Side-chain edits in a minibinder against a MoaD family protein

The target was a MoaD family protein, with this sequence: MIVKVKAFANLRKVFGGEMKVNLKEGAVLKDLLSPVFLPPKAAEAIIDNRSGNIKPSILILKNGRNIRFLGGLLAELEDGDEVSIFPPIGGG

The starting design was an 86-residue minibinder: SSGLSVEEILEGFERSFRKVAAKVPGMTKAKFADARGFLVHALLVSESEEEVEDVARIFSKAFGLNEKALLRILKKHWRLIQRAKQ

This is the structural model for those sequences.
């Protein structure tokens, strides 16, 4: 299945713009955010290495809906989904 | 001396967004608050009009909003925010 990832603002620099990622059927957000697909700098910007969770100040949407209400890192992904990632406010 | 603060601009955005959201059947207080919070976040971090266009498309689909109306208020307030930061 193909999922689009759009990073906004200064996150575009570490993601390289819009990405299309081919995932196995049944994949979840954690699979998309793994080192297999993300550069280390992108992962560091989004994931708290201590907890393994998404940093609280990062906004991640699946088709415009906040993933924290869709299972967080376990949010299910489907073909054609668009994942949008916004940096913290005040990042300059 | 020259214009509005970011805070004043965001207050103006919220007033305009209420008008857009008022036209959406089934818009609850909770959905309105979520959409407003995410749109304010996006306005403050977006770095180009192309990003603002993407925000309008994404949120109009997610919340049943009129995309053209949403884009117009987002671009207006985003441009004001850029001027205020200068």
């Amino acid at each position: 299945m193909i999922v689009k990832v759009k990073a906004f603002a200064n996150l575009r620099k570490v993601f390289g713009g819009e990405m299309k990622v081919n995932l196995k059927e049944g994949a979840v957000l954690k699979d998309l955010l793994s080192p297999v697909f993300l550069p280390p700098k992108a992962a560091e910007a989004i994931i708290d290495n201590r907890s393994g969770n998404i940093k609280p100040s990062i906004l991640i949407l699946k088709n415009g809906r906040n993933i924290r209400f869709l299972g967080g890192l376990l949010a299910e992904l489907e073909d054609g989904d668009e994942v949008s990632i916004f940096p913290p406010i005040g990042g300059g | 001396s020259s214009g509005l603060s970011v805070e004043e601009i965001l207050e103006g955005f919220e007033r305009s967004f209420r008008k857009v959201a008022a036209k959406v059947p089934g818009m609850t207080k909770a959905k309105f608050a979520d959409a407003r919070g995410f749109l304010v976040h996006a306005l403050l971090v977006s770095e180009s009009e192309e990003e603002v266009e993407d925000v309008a498309r994404i949120f109009s689909k997610a919340f049943g909003l009129n995309e053209k109306a949403l884009l117009r208020i987002l671009k207006k307030h985003w441009r004001l925010i850029q001027r205020a930061k200068q």

Every structure and binding outcome here came from prediction, and none was measured.

The first candidate made the edit F59I in binder helix 3, where Phe59 rested against the target's Leu61. Carrying it, the binder was predicted to bind far worse than the parent sequence, meaning the best design so far. No reliable bound arrangement emerged. Perhaps the interface, as it then stood, depended on the bulk of that ring.

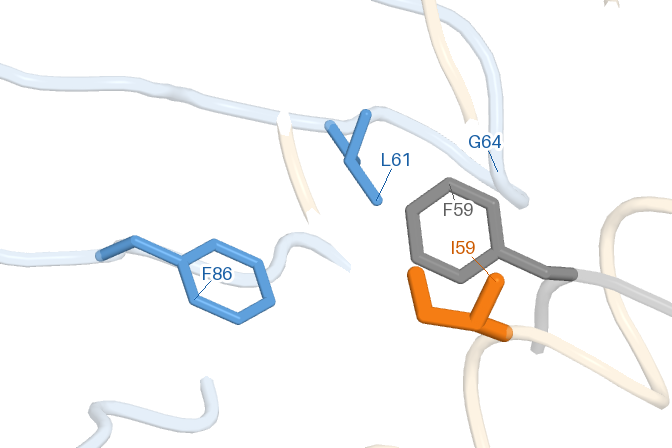
F59I near target Leu61, Gly64 and Phe86, with the old side chain gray, the new one orange and target residues blue. Here and below, any dashes link polar atoms that lie close in one sampled model; only those that persist from model to model count as bonds in the text.

R57W replaced a helix 3 arginine that formed a salt bridge with the target's Glu82. With tryptophan swapped in, the design ended up a far weaker binder in the prediction. Its placement on the target was uncertain. Tryptophan cannot keep the charge pair, but its bulk could equally have been the trouble.

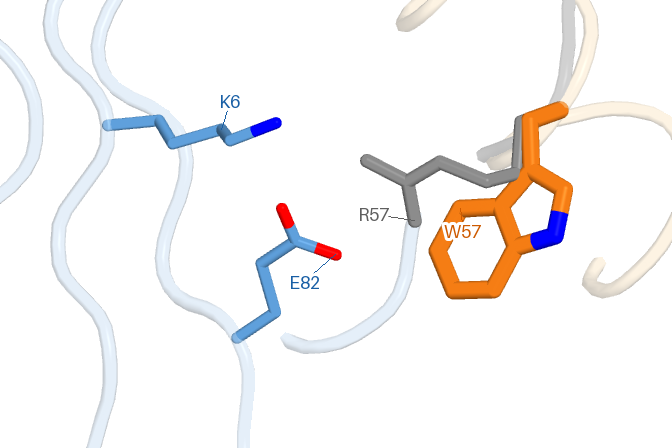
R57W overlaid on the parent's pose, with target Lys6 and Glu82.

Next came A42Y with E51M. The binder's Ala42 touched target Phe86, while its Glu51 lay against target Phe8, hydrogen bonded to the Ala9 backbone and paired with Arg12. The predicted consequence for binding was a large loss, with no dependable complex. Crowding by tyrosine and removal of the glutamate's polar bonds were both plausible causes.

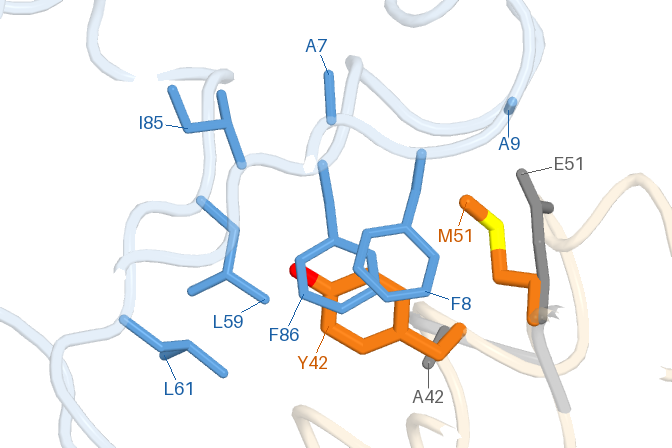
A42Y and E51M overlaid on the parent's pose, with target residues including Phe8, Ala9 and Phe86.

H41V changed a helix 2 histidine that touched target Leu59 and Ile89 and hydrogen bonded to the backbone of Pro87. Next to the parent sequence, this candidate was predicted to bind far worse, and it could not be placed with confidence. Valine, short and nonpolar, probably lacked the reach as well as the hydrogen bond.

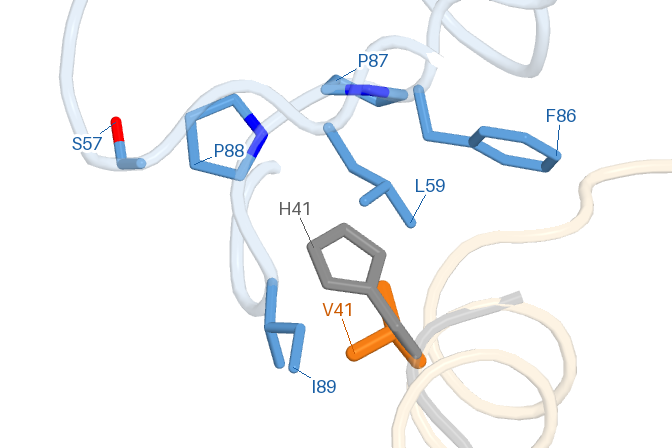
H41V overlaid on the parent's pose, near target Leu59, Pro87 and Ile89.

E47D and A62L came together, changing a loop glutamate beside target Ala9 and a helix 3 alanine against target Gly64. Carrying both, the binder fell far below the parent sequence in predicted binding. No trustworthy pose was found. An alanine so near the target's backbone may have left no room for leucine, although neither edit was tried alone.

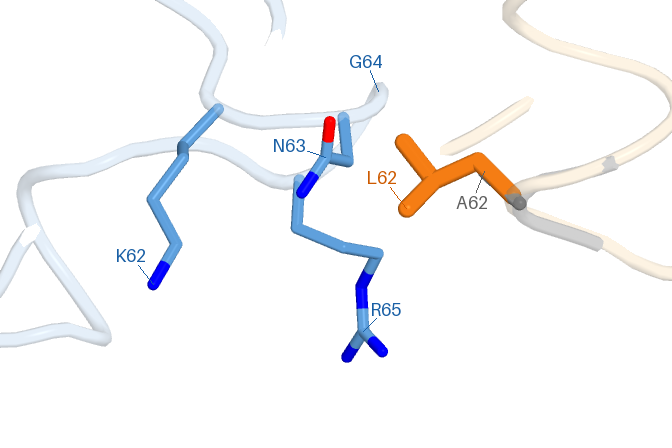
A62L overlaid on the parent's pose, beside target Asn63, Gly64 and Arg65.

V55W enlarged a helix 3 valine nestled against the target's Phe8 and Phe86. After the swap, the design ended up a much weaker predicted binder, without a convincing docked position. The likely reason was that an indole could not fit where a compact valine had met the two rings.

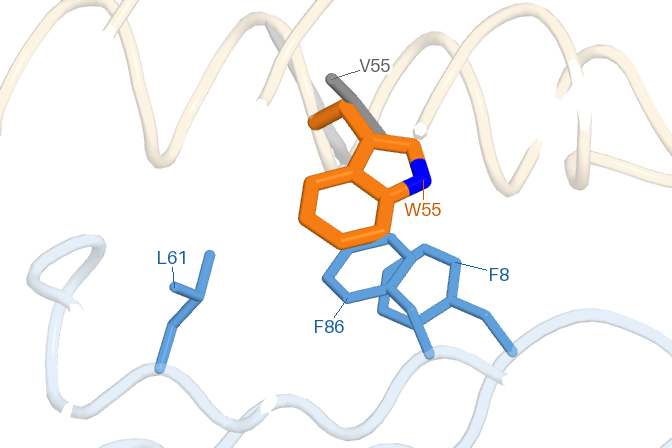
V55W overlaid on the parent's pose, with target Phe8, Leu61 and Phe86.

S46L, still on the starting design, changed a serine in the loop between helices 2 and 3 that had no consistent contact with the target. The computed effect on binding was a gain, and this became the parent sequence. Leu46 reached target Phe8 and Phe86, while the binder's Ala42 lost touch with Phe86. Covering those aromatic rings with a hydrophobic side chain probably supplied the benefit.

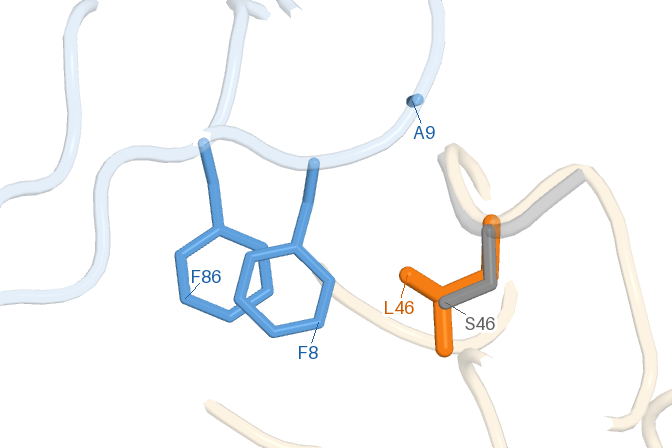
S46L with target Phe8, Ala9 and Phe86.

D34E and F38I both lay in helix 2. The binder's Asp34 only grazed target Phe69, and its Phe38 touched target Leu59, Leu61 and Asn66. Compared with the parent sequence, the candidate was predicted to bind far better, and both edits were carried forward. Glu34 lay against target Arg65 and Phe69, with a salt bridge to Arg65 and a hydrogen bond to the Asn66 backbone. Ile38 kept the leucine contacts and gave up Asn66. Glutamate's extra methylene plausibly provided reach, and the smaller isoleucine may have made room, but the credit belonged to the pair.

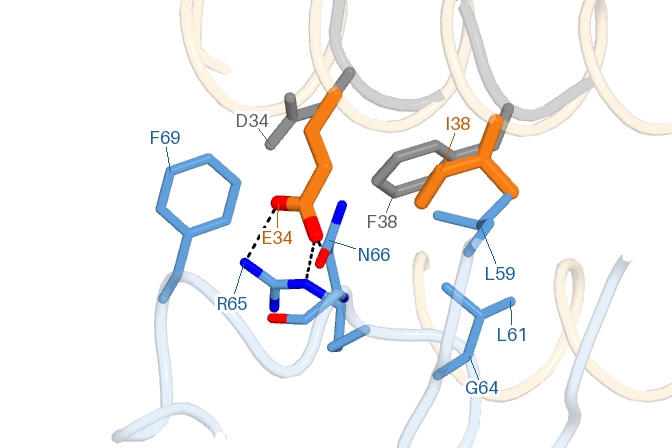
D34E and F38I with target Leu59, Leu61, Arg65, Asn66 and Phe69.

F59I was then tried on this new parent, where the binder's Phe59 still touched target Leu61. Carrying the edit, the binder was predicted to bind better, and it was kept. Ile59 met target Gly64 instead. Binder Val55 picked up target Phe8 and binder Ala62 picked up target Arg65, while binder Ile38 let go of target Leu59. So an edit that had been very costly earlier now helped. Perhaps, with firmer anchors elsewhere, a smaller side chain let helix 3 settle against the target.

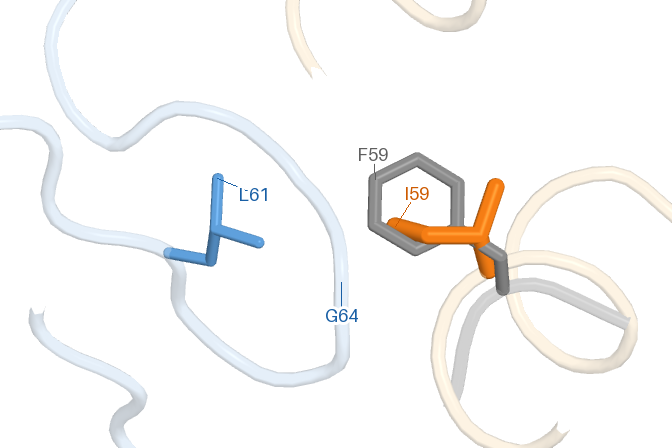
F59I with target Leu61 and Gly64.

E8Q in helix 1 and M27L in a loop changed binder residues that had no lasting contact with the target. With these swapped in, predicted binding ended up much like that of the parent sequence, which stayed in place. Neither new residue engaged the target, which probably explained the indifference.

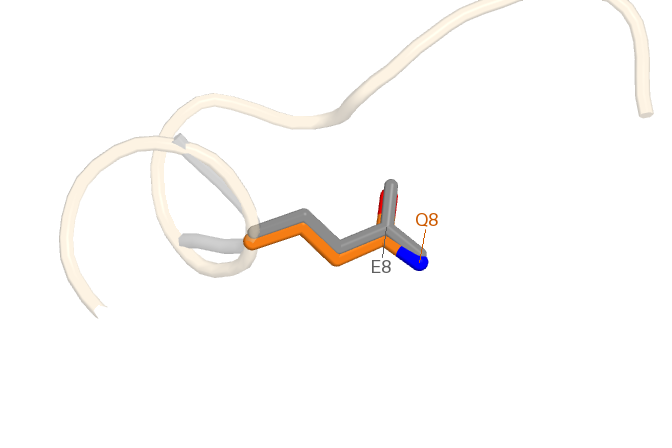
E8Q, with no target residue near enough to draw.

E47K reversed the charge of the binder's loop glutamate beside target Ala9. It made essentially no difference to modelled binding and was not kept. Lysine touched Ala9 just as glutamate had, suggesting that charge mattered little there.

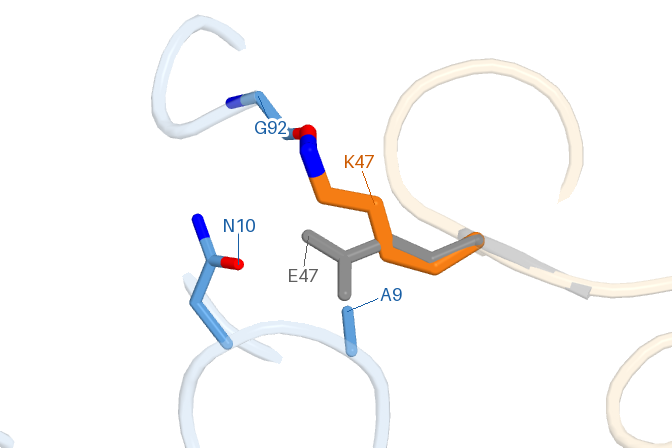
E47K with target Ala9, Asn10 and Gly92.

E47Y put an aromatic ring in place of the same glutamate at target Ala9. Next to the parent sequence, this candidate was expected to bind about equally well, so glutamate stayed. Tyrosine kept Ala9 and also reached target Asn10, but the added contact apparently contributed little.

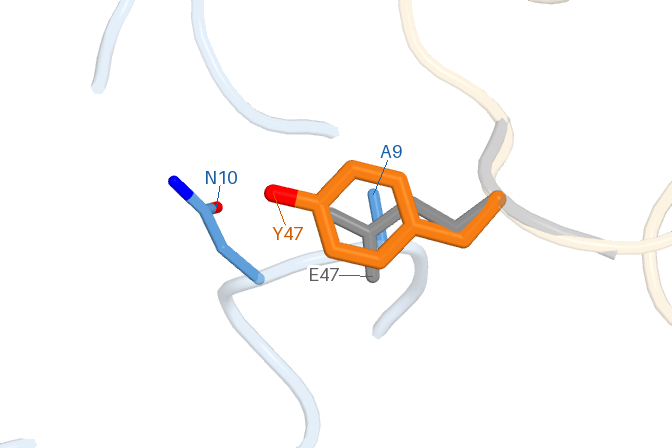
E47Y with target Ala9 and Asn10.

E34N and V45L returned to helix 2. The binder's Glu34 engaged target Arg65, Asn66 and Phe69, and its Val45 sat against target Pro87 and Ile89. Carrying the pair, the binder was predicted to bind worse than the parent sequence. Asn34 merely brushed Phe69, without the salt bridge or backbone hydrogen bond, and Leu45 kept only Pro87. New contacts elsewhere, including a salt bridge from binder Glu47 to target Arg12, did not compensate. The shorter, neutral asparagine was a likely cause, though leucine may have shared the blame.

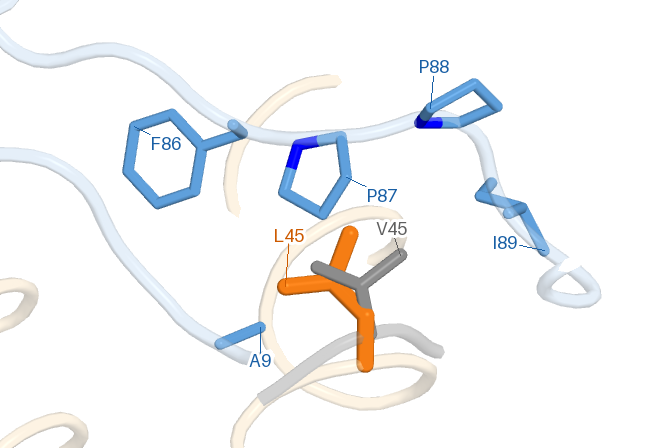
V45L with target Phe86, Pro87 and Ile89.

F63W enlarged a helix 3 ring that leaned on target Arg65. With tryptophan in place, the design ended up about level with the parent sequence in predicted binding and was set aside. Trp63 kept Arg65 and hydrogen bonded to the target's Gly64 backbone, and binder Lys31 no longer sat near the like charge of Arg65. However, binder Glu34 lost its packing against Arg65 and Asn66, so gains and losses may have cancelled.

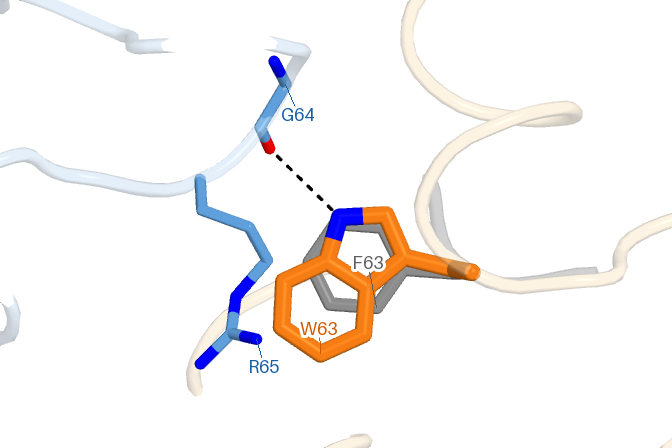
F63W with target Gly64 and Arg65.

L44F and R57Y changed a helix 2 leucine touching target Ile89 and the arginine paired with target Glu82. The computed result was no real change in binding, and neither edit was kept. Phe44 still touched Ile89, while Tyr57 made no persistent contact. The salt bridge therefore looked dispensable in this setting, unless the phenylalanine had made up for it.

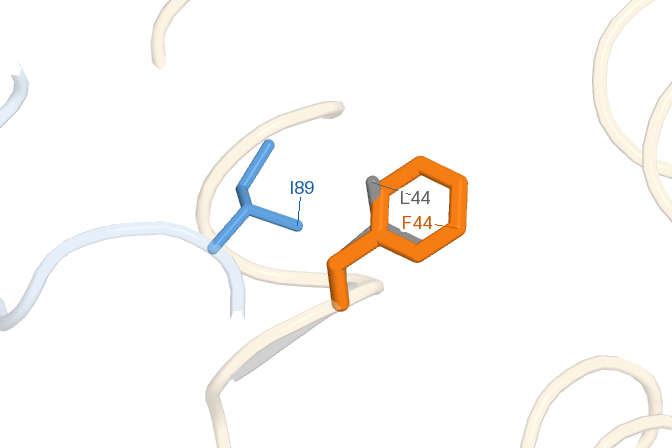
L44F with target Ile89.

E51N shortened and neutralized the helix 3 glutamate that met target Phe8, Ala9 and Arg12. Against the parent sequence, this candidate was predicted to bind worse. Asn51 stayed on Phe8 but lost both the Ala9 backbone hydrogen bond and the Arg12 salt bridge, and binder Glu34 lost its packing on target Asn66. Because the edit came alone, it pointed to the value of glutamate's length and charge here.

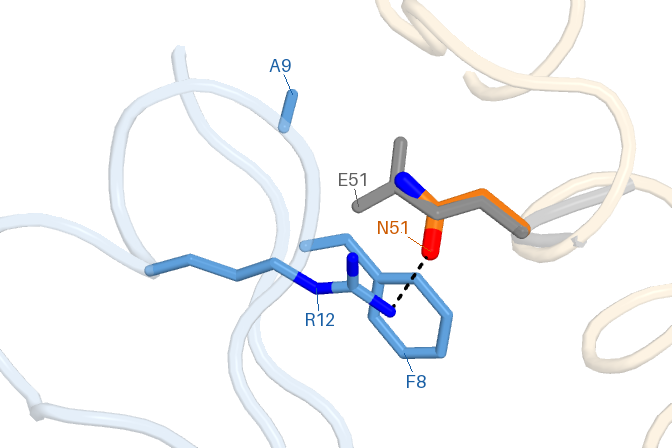
E51N with target Phe8, Ala9 and Arg12.

I38H and I58M replaced a helix 2 isoleucine on target Leu61 and a helix 3 isoleucine on target Glu82. Carrying both, the binder was modelled to bind like the parent sequence, which was retained. His38 touched target Leu61 and Asn66, and Met58 spread across Leu61, Gly64, Ser84 and Phe86. Meanwhile binder Glu34 lost its packing on Asn66 and binder Arg57 lost its salt bridge, possibly offsetting the broader coverage.

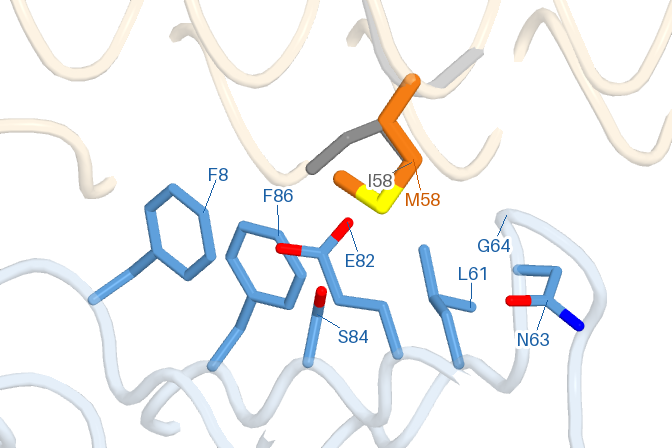
I58M with target Leu61, Gly64, Glu82, Ser84 and Phe86.

F63S removed the binder's ring from beside target Arg65. With serine swapped in, predicted binding ended up about the same as for the parent sequence. Ser63 had no regular target contact, and binder Ala62 lost Arg65, but binder Lys31 was also no longer close to that positive charge. Either the ring contributed little, or reduced repulsion balanced its loss.

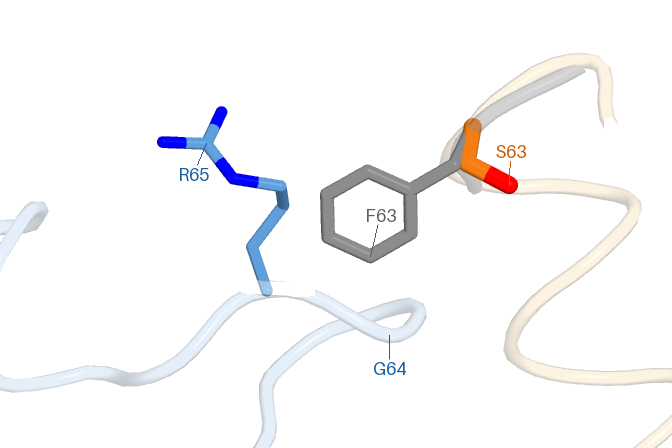
F63S with target Gly64 and Arg65.

The best design overall carried D34E, F38I, S46L and F59I. Its modelled interface was confident, and it was predicted to bind far better than the start. Its sequence was: SSGLSVEEILEGFERSFRKVAAKVPGMTKAKFAEARGILVHALLVLESEEEVEDVARIISKAFGLNEKALLRILKKHWRLIQRAKQ

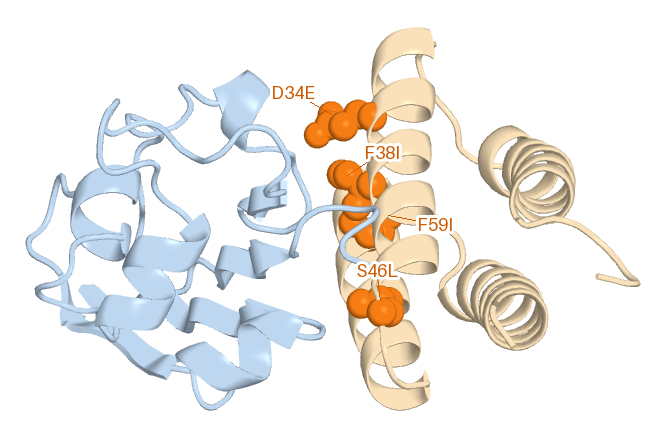
The final complex, with the target pale blue, the binder pale orange and side chains that differ from the start as orange spheres.

So what did this target want? The predictions favored moderately sized aliphatic side chains on its hydrophobic face: binder Leu46 and Val55 on target Phe8 and Phe86, and binder Ile38 on target Leu61. Isoleucine at binder position 59 was favored only after the edits at 34, 38 and 46. Around that patch they favored long acidic side chains, with binder Glu51 reaching target Arg12 and the Ala9 backbone and, on evidence from paired edits, binder Glu34 reaching target Arg65 and the Asn66 backbone. They also favored keeping binder His41 for its bond to the target's Pro87 backbone, with binder Val45 packed alongside.

In the improved design, binder positions 44, 47, 57, 58 and 63 tolerated the substitutions tried, and extra contacts there brought no predicted gain. The predictions argued against shortening and neutralizing the two anchoring glutamates and, at least in the starting design, against tryptophan at 55 or 57 and possibly bulky replacements for the alanines at 42 and 62.